Designing a minibinder against RecX

The target is the regulatory protein RecX from Stella: MRAAPARLAGATGGTMDGSVATSSDTGKKRFADLVRLHAQKAKFITREQEIKLLEEGLNRYDMSLADSRNIVRGVADEMAVTLERDVDSAATAILRGFATKRRNKIRKGEFEQAVAFYRLQAENSLSETEIRRRVKMIMENNDWKPKRAGLIVRSRRWYRSIKVD

The starting binder is: NGEAEEVLRFMEEQVRASSLPEEIKEELIEAAKRAIAGAGRRPRRIRPFMIRGLLIALFDAEAELERRRQ

Co-folded model of the target and the binder:
Amino acid sequence: MRAAPARLAGATGGTMDGSVATSSDTGKKRFADLVRLHAQKAKFITREQEIKLLEEGLNRYDMSLADSRNIVRGVADEMAVTLERDVDSAATAILRGFATKRRNKIRKGEFEQAVAFYRLQAENSLSETEIRRRVKMIMENNDWKPKRAGLIVRSRRWYRSIKVD
Amino acid sequence: NGEAEEVLRFMEEQVRASSLPEEIKEELIEAAKRAIAGAGRRPRRIRPFMIRGLLIALFDAEAELERRRQ
Repeated sequence: MRAAPARLAGATGGTMDGSVATSSDTGKKRFADLVRLHAQKAKFITREQEIKLLEEGLNRYDMSLADSRNIVRGVADEMAVTLERDVDSAATAILRGFATKRRNKIRKGEFEQAVAFYRLQAENSLSETEIRRRVKMIMENNDWKPKRAGLIVRSRRWYRSIKVD
Repeated sequence: NGEAEEVLRFMEEQVRASSLPEEIKEELIEAAKRAIAGAGRRPRRIRPFMIRGLLIALFDAEAELERRRQ
């Protein structure tokens, strides 16, 4: 029933009508302030946090998805905060480089390099378990397989032991 | 119903305004229609539930497209 944002601010001209434009600009400004609050607390915004922020923009601030995404990106850039989405993309590129060399197989050491990259970017915002889960999911989503490891008994246990939900 | 139709219309607007390929847009819109039809009688609140699902689906679609470009 909150389908009447103009009723809140629609008494005067704004977006084409002063009140609507004021309401829209005010909503964007308030949403940007919300994003800044999150960005102040950490140098890293997880995928789940970004989705939550966008949900707030759409539901609470009556914004379009495009505007909400532009504001999140803009504030993150302004405050030098890393979005996990960008880290995921970069880690994917790292793993793809390894997979291309080995017919879609990833060595344990190569996996650990991607984990180390992710860990550096996350700046303590994710636990080691959470990071390993994300890197494993990147491999699963791209059909990259673990290469057997071990000096005497070569197995994929190092990969299978990583729990995923 | 009025609320469900309004939510679907909003979701279609957001999807269609995206830069996703048309076939992905249609898949998302069709999935939204099925989700609304299958929401049954009493989702906790249909709008927040559907919007969260849409955002997750959009993130997944965009990630998949970025992987293809690499």

Every structure and every change in binding described here comes from prediction, not from measurement.

1. What happens when the starting binder receives K25Q in helix 2 and A63E in helix 3? It is predicted to bind better, and becomes the reference, the design on which further substitutions are made. Position 25 has no lasting contact with the target as either lysine or glutamine. Ala63 has none either, but the longer, negatively charged Glu63 forms a salt bridge with target Arg47. That pairing is the likeliest source of the gain, although the substitutions are not tested separately.

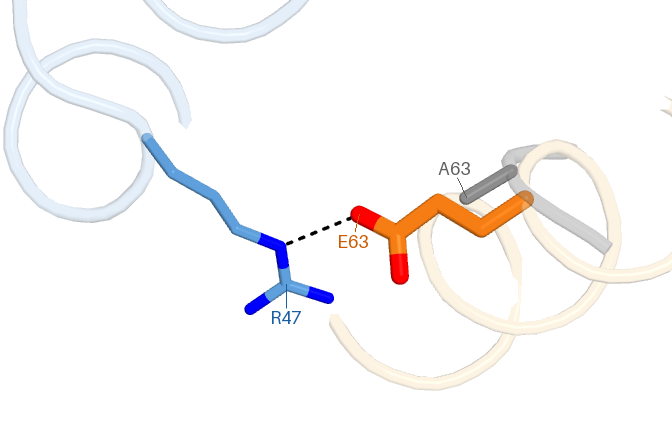
A63E beside target Arg47, with the old side chain in gray, the new one in orange and target residues in blue. Throughout, dashed lines are the polar contacts of just the one model drawn; some don't hold up in repeat predictions, and the text doesn't count them.

2. How does the binder fare with R52Q and L55D, both in helix 3? It is predicted to bind far worse, so the reference stays. Binder Arg52 forms a salt bridge with target Glu55, while Leu55 nestles among target Ile51, Leu54, Glu55, Leu58 and Leu65. The variant cannot be placed reliably on the target, leaving its contacts unknown. Aspartate would put a charge into a largely hydrophobic patch and glutamine would give up the salt bridge, so either could contribute.

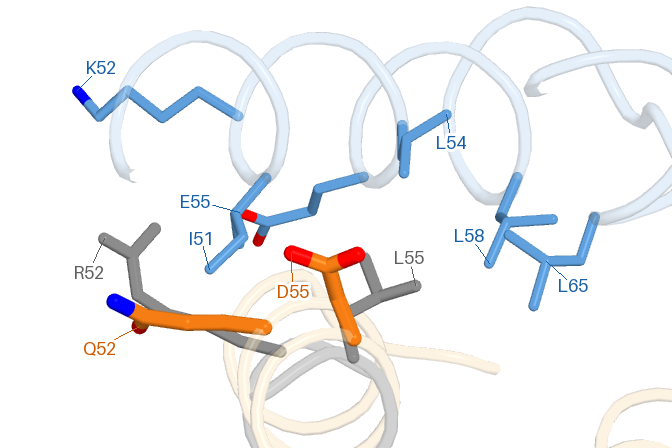
R52Q and L55D overlaid on the reference pose, near target Ile51, Leu54, Glu55, Leu58 and Leu65.

3. What does R52P do alone? This substitution is predicted to be severely damaging and is dropped. No dependable bound arrangement emerges. Proline cannot reproduce the way arginine lies along target Glu55 and pairs with its charge. It also lacks the backbone NH needed for helical hydrogen bonding, so the loss may reflect a distorted helix 3 as well as a missing salt bridge.

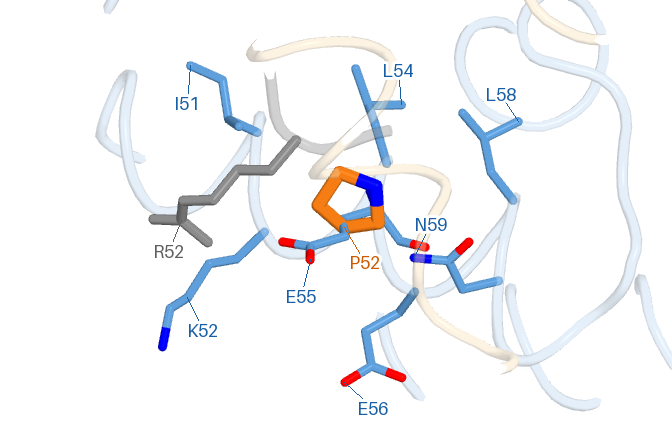
R52P overlaid on the reference pose, with target Glu55 and its neighbors.

4. What follows from F59Y, which adds a hydroxyl to a ring in helix 3? The variant is predicted to bind much more weakly and is set aside. Binder Phe59 rests against target Arg47, Glu50, Ile51, Leu54 and Arg85; with tyrosine, the binder's placement becomes uncertain. The ring probably occupies a snug site, where a hydroxyl would either clash or be buried without a hydrogen-bonding partner.

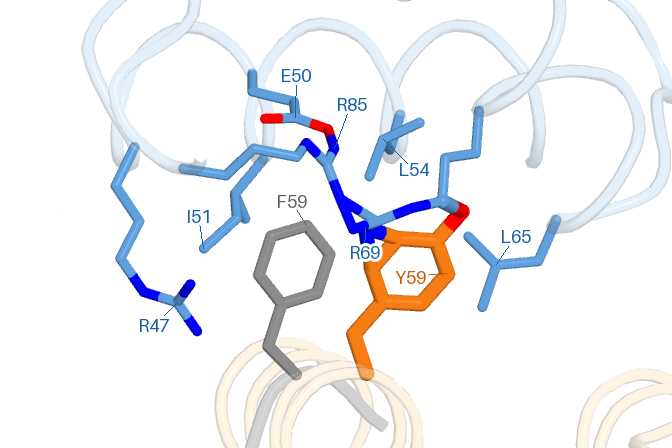
F59Y among target Arg47, Glu50, Ile51, Leu54, Leu65, Arg69 and Arg85.

5. How do the conservative helix 3 substitutions I51V and L58I affect binding? Together they are predicted to be advantageous, and both enter the reference. Binder Ile51 lies against target Leu58, whereas the smaller Val51 meets target Glu55 and Asn59 as well. Binder position 58 only grazes target Leu65 and Arg69, before and after. Valine may let the helix settle closer to the target, though a contribution from Ile58 cannot be excluded.

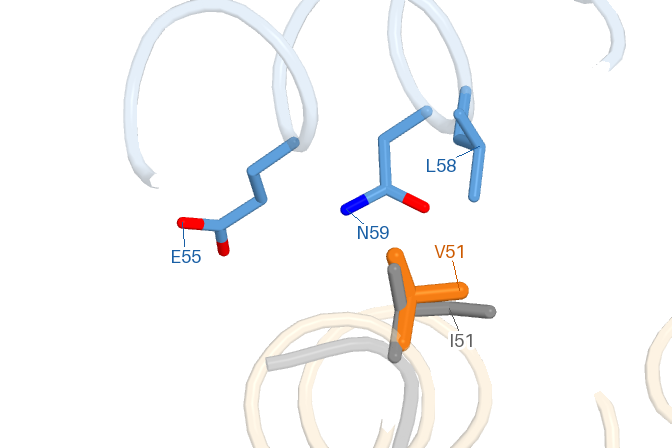
I51V with target Glu55, Leu58 and Asn59.

6. What if D60Y and E63M replace a pair of acidic residues in helix 3? The design is predicted to bind far worse, and neither is kept. Binder Asp60 and Glu63 each form a salt bridge with target Arg47. In their place, Tyr60 leans on target Arg47 and Ile51, and Met63 on target Arg85 and Asp88. Binder Glu62 also loses its bridge to target Arg85, while binder Arg67 leaves target Asn141 and Asn142 to pair with Asp88, ending up near the like charge of target Arg47. The new contacts apparently do not make up for the lost charge pairing.

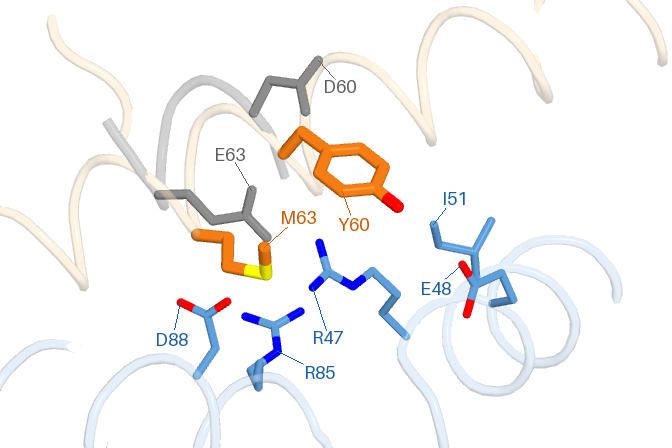
D60Y and E63M with target Arg47, Glu48, Ile51, Arg85 and Asp88.

7. What comes of restoring isoleucine with V51I while making E62T, also in helix 3? The combination is predicted to be highly damaging, leaving the reference unchanged. Binder Val51 touches target Glu55, Leu58 and Asn59, and Glu62 forms salt bridges with target Arg69 and Arg85. The variant has no trustworthy bound structure to compare. Since Ile51 is compatible with a modelled complex before step 5, suspicion falls mainly on the short, uncharged Thr62, but this step does not isolate it.

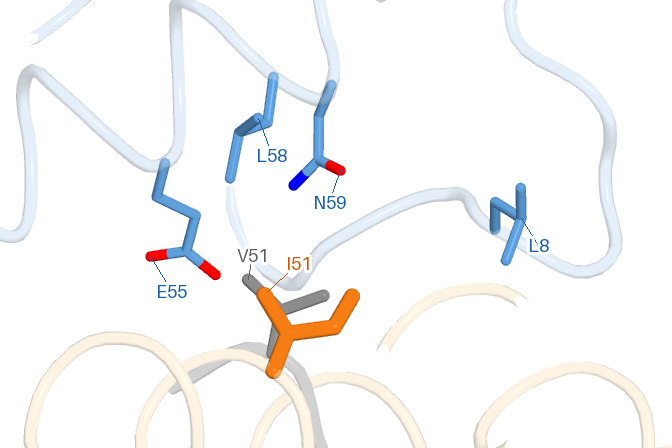
V51I with target Leu8, Glu55, Leu58 and Asn59.

8. How does helix 3 respond to V51T and F59H? The binder is predicted to bind much more weakly, and both are discarded. Its position on the target is unresolved. Threonine resembles valine in shape but would bring a hydroxyl toward target Leu58, and histidine offers a smaller, more polar ring where Phe59 meets target Ile51 and Leu54. Both plausibly weaken hydrophobic packing, in unknown proportions.

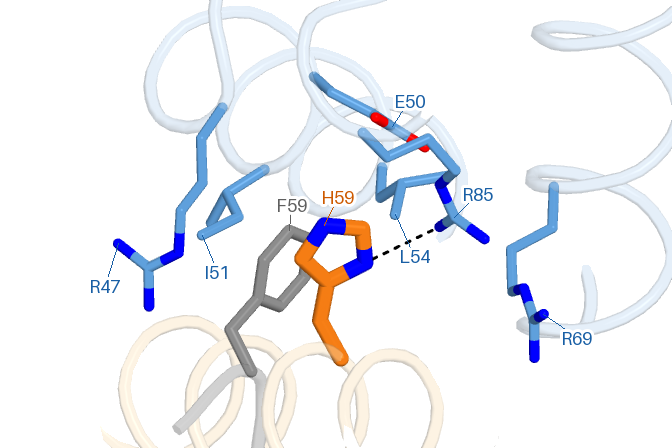
F59H among target Arg47, Glu50, Ile51, Leu54, Arg69 and Arg85.

9. What is the effect of E63L and R67S, toward the end of helix 3? This variant is predicted to bind far worse and is not carried forward. Leu63 touches target Asp88 instead of forming a salt bridge with target Arg47. Ser67 retains a backbone hydrogen bond to target Arg96 but loses the arginine's packing against target Asn141 and Asn142. The same bridge and packing disappear in step 6, which suggests that one or both matter.

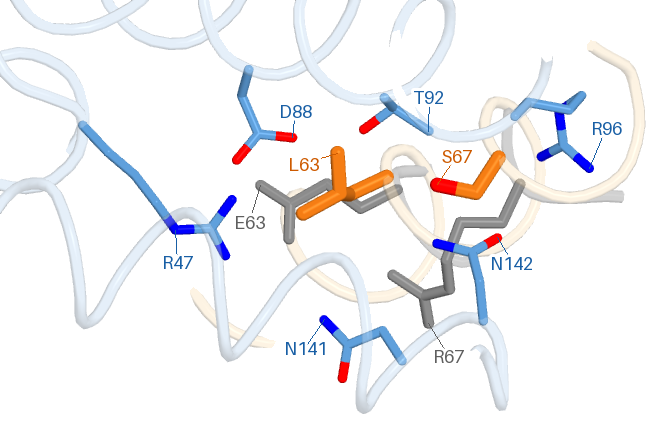
E63L and R67S with target Arg47, Asp88, Thr92, Arg96, Asn141 and Asn142.

10. What difference does S18T make, in the loop after helix 1? The binder is predicted to bind much more tightly, and this design becomes the reference. Ser18 has no persistent contact with the target, and Thr18, larger by a methyl group, just brushes target Leu65. So light a contact does not explain so large a gain. Threonine's branched side chain might steady the loop, but that is conjecture.

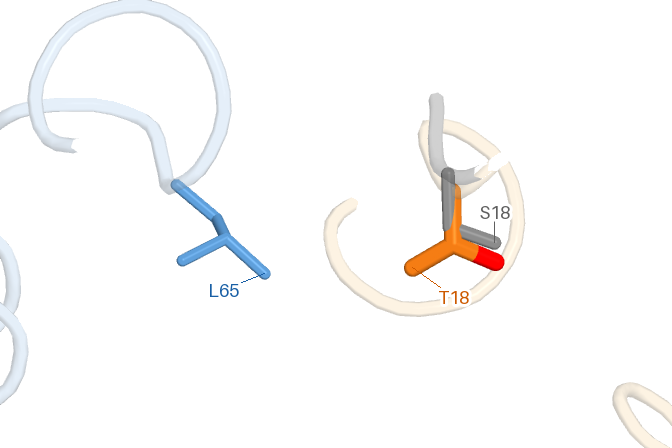
S18T beside target Leu65.

11. What results from combining Q14D in helix 1 with R44P near the start of helix 3? The pair is predicted to be strongly damaging and is rejected. Like Gln14, Asp14 is modelled with a hydrogen bond to the backbone of target Leu65, and it also presses against that residue. Position 44 has no stable target contact in either form, while binder Leu55 gains contact with target Leu58. These contacts offer no clear reason for the loss.

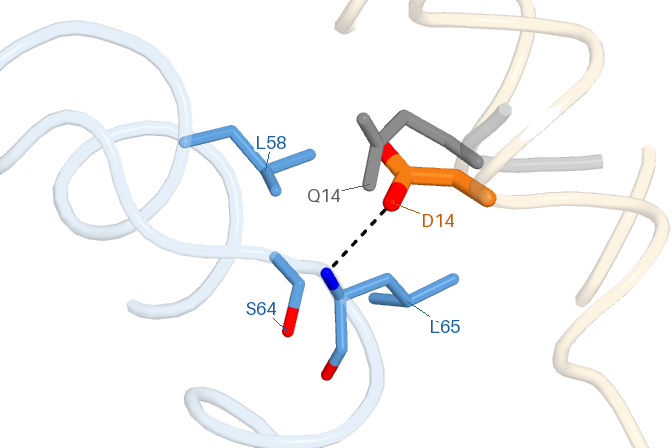
Q14D, made together with R44P, near target Leu58, Ser64 and Leu65.

12. How does R44P behave by itself? It is predicted to bind worse, though by less than the pair, and Arg44 stays. Neither side chain engages the target steadily, and binder Arg47 even gains a hydrogen bond to the backbone of target Leu58. The cost is therefore probably indirect, perhaps through proline altering how helix 3 begins.

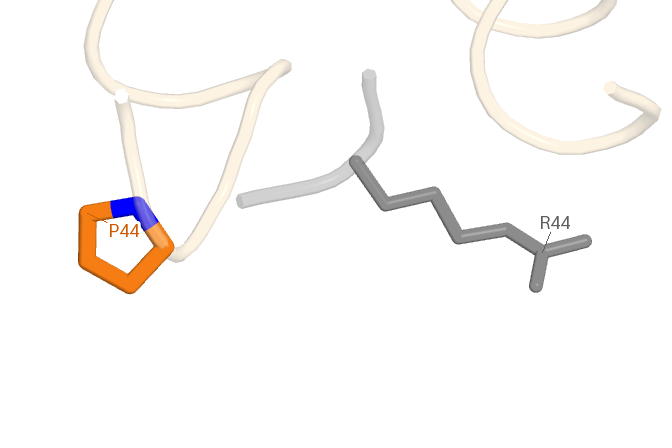
R44P, with the reference binder overlaid on the variant's pose and no target residue near enough to draw.

13. And how does Q14D behave by itself? It too is predicted to bind worse, so Gln14 stays. The contacts echo step 11: the hydrogen bond to target Leu65 persists, with added packing there and between binder Leu55 and target Leu58. One possible cost is holding a charged carboxylate against a hydrophobic leucine. Since each substitution is unfavorable alone, both likely contribute to the larger loss in step 11.

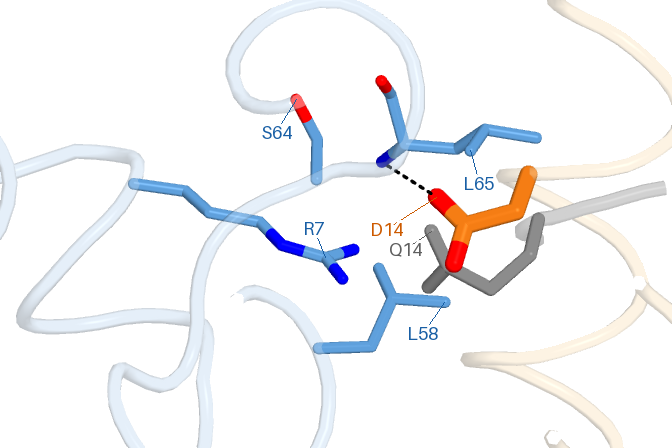
Q14D with target Arg7, Leu58, Ser64 and Leu65.

14. What happens when E62D shortens a helix 3 side chain while preserving its charge? The design is predicted to bind far more weakly, and the reference holds. There, Glu62 forms a salt bridge with target Arg69, whereas Asp62 keeps no regular target contact. One methylene group less seems to leave the carboxylate out of reach. This also strengthens the suspicion about Thr62 in step 7.

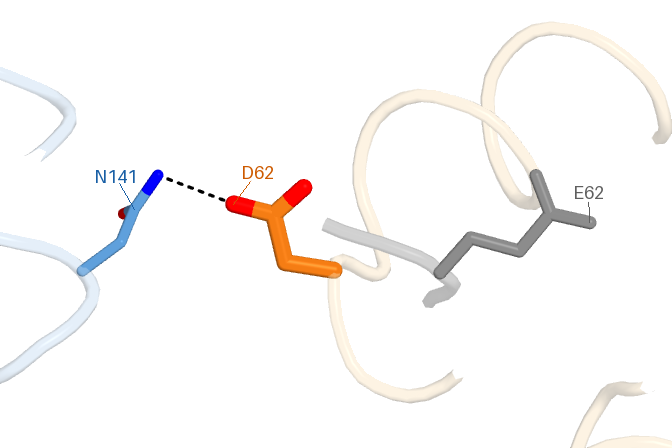
E62D, with the reference binder overlaid on the variant's pose and target Asn141 drawn.

15. What do P43N and R47K do at the start of helix 3? They are predicted to be damaging and are not adopted. Position 43 has no sustained target contact with either residue. Binder Arg47 only skims target Leu58, and Lys47 makes similarly faint contact with target Leu58, Asn59 and Asp62. Such marginal changes leave the result unexplained, and neither substitution can be singled out.

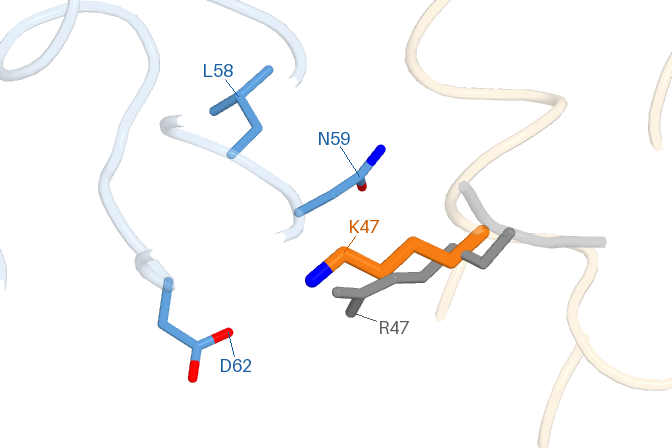
R47K with target Leu58, Asn59 and Asp62.

16. Where do E62R and R67N, both in helix 3, leave the binder? It is predicted to bind far worse, so neither is retained. The variant finds no well-defined position on the target. Arg62 would face target Arg69 with a like charge, turning attraction into repulsion, and the shorter Asn67 might not reach target Asn141 and Asn142 as Arg67 does. Given step 14, the change at position 62 could be enough, although R67N may add to it.

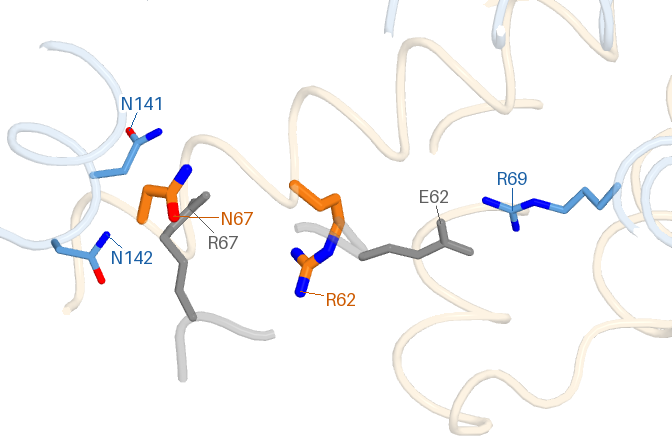
E62R and R67N overlaid on the reference pose, with target Arg69, Asn141 and Asn142.

17. How do Q14S in helix 1 and R52H in helix 3 compare with the reference? The variant is predicted to bind more weakly and is passed over. Ser14 touches target Leu65 but lacks glutamine's hydrogen bond to its backbone. His52 stays against target Glu55, with a hydrogen bond replacing the salt bridge. Binder Leu55 gains contact with target Leu58, while binder Ile56 loses contact with target Ile51. Weaker polar interactions at either substituted position could account for the decline.

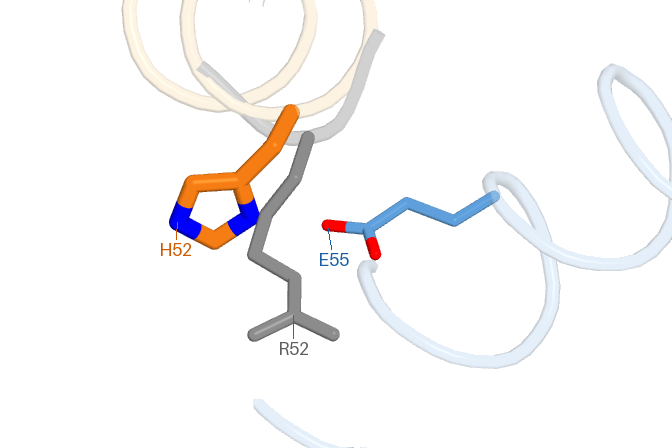
R52H beside target Glu55.

The best design overall is the reference from step 10. It carries S18T, K25Q, I51V, L58I and A63E, has a confidently modelled interface, and is predicted to bind far better than the starting binder.

Its sequence is: NGEAEEVLRFMEEQVRATSLPEEIQEELIEAAKRAIAGAGRRPRRIRPFMVRGLLIAIFDAEEELERRRQ

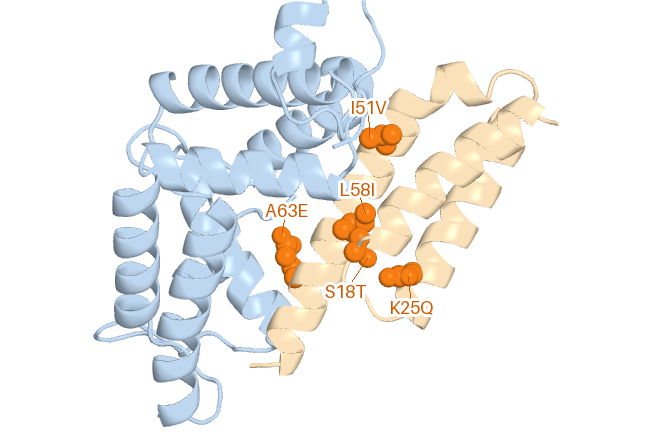
The whole final complex, with the target in pale blue, the binder in pale orange and side chains that differ from the start as orange spheres.

Against RecX, the predictions favor a helix that presents hydrophobic side chains bordered by matching charges. In helix 3, the small Val51 meets target Glu55, Leu58 and Asn59; Leu55 covers target Ile51, Leu54 and Leu65; and Ile56 adds contact with target Ile51. Position 59 appears to suit a plain phenyl ring, set against target Ile51 and Leu54.

Around that patch, the favored binder pairs Arg52 with target Glu55, Asp60 and Glu63 with target Arg47, and Glu62, whose full length seems necessary, with target Arg69. Farther along, its Arg67 lies against target Asn141 and Asn142, and its Gln70 against target Arg96. Outside helix 3, binder Phe10 rests on target Leu58, and the predictions prefer a neutral Gln14 and a threonine at position 18, both beside target Leu65.

They disfavor proline at binder positions 44 and 52, aspartate at 14 or 62, and tyrosine at 59. Combined substitutions also argue, less directly, against making the hydrophobic patch more polar or exchanging the acids facing target Arg47 for hydrophobic residues.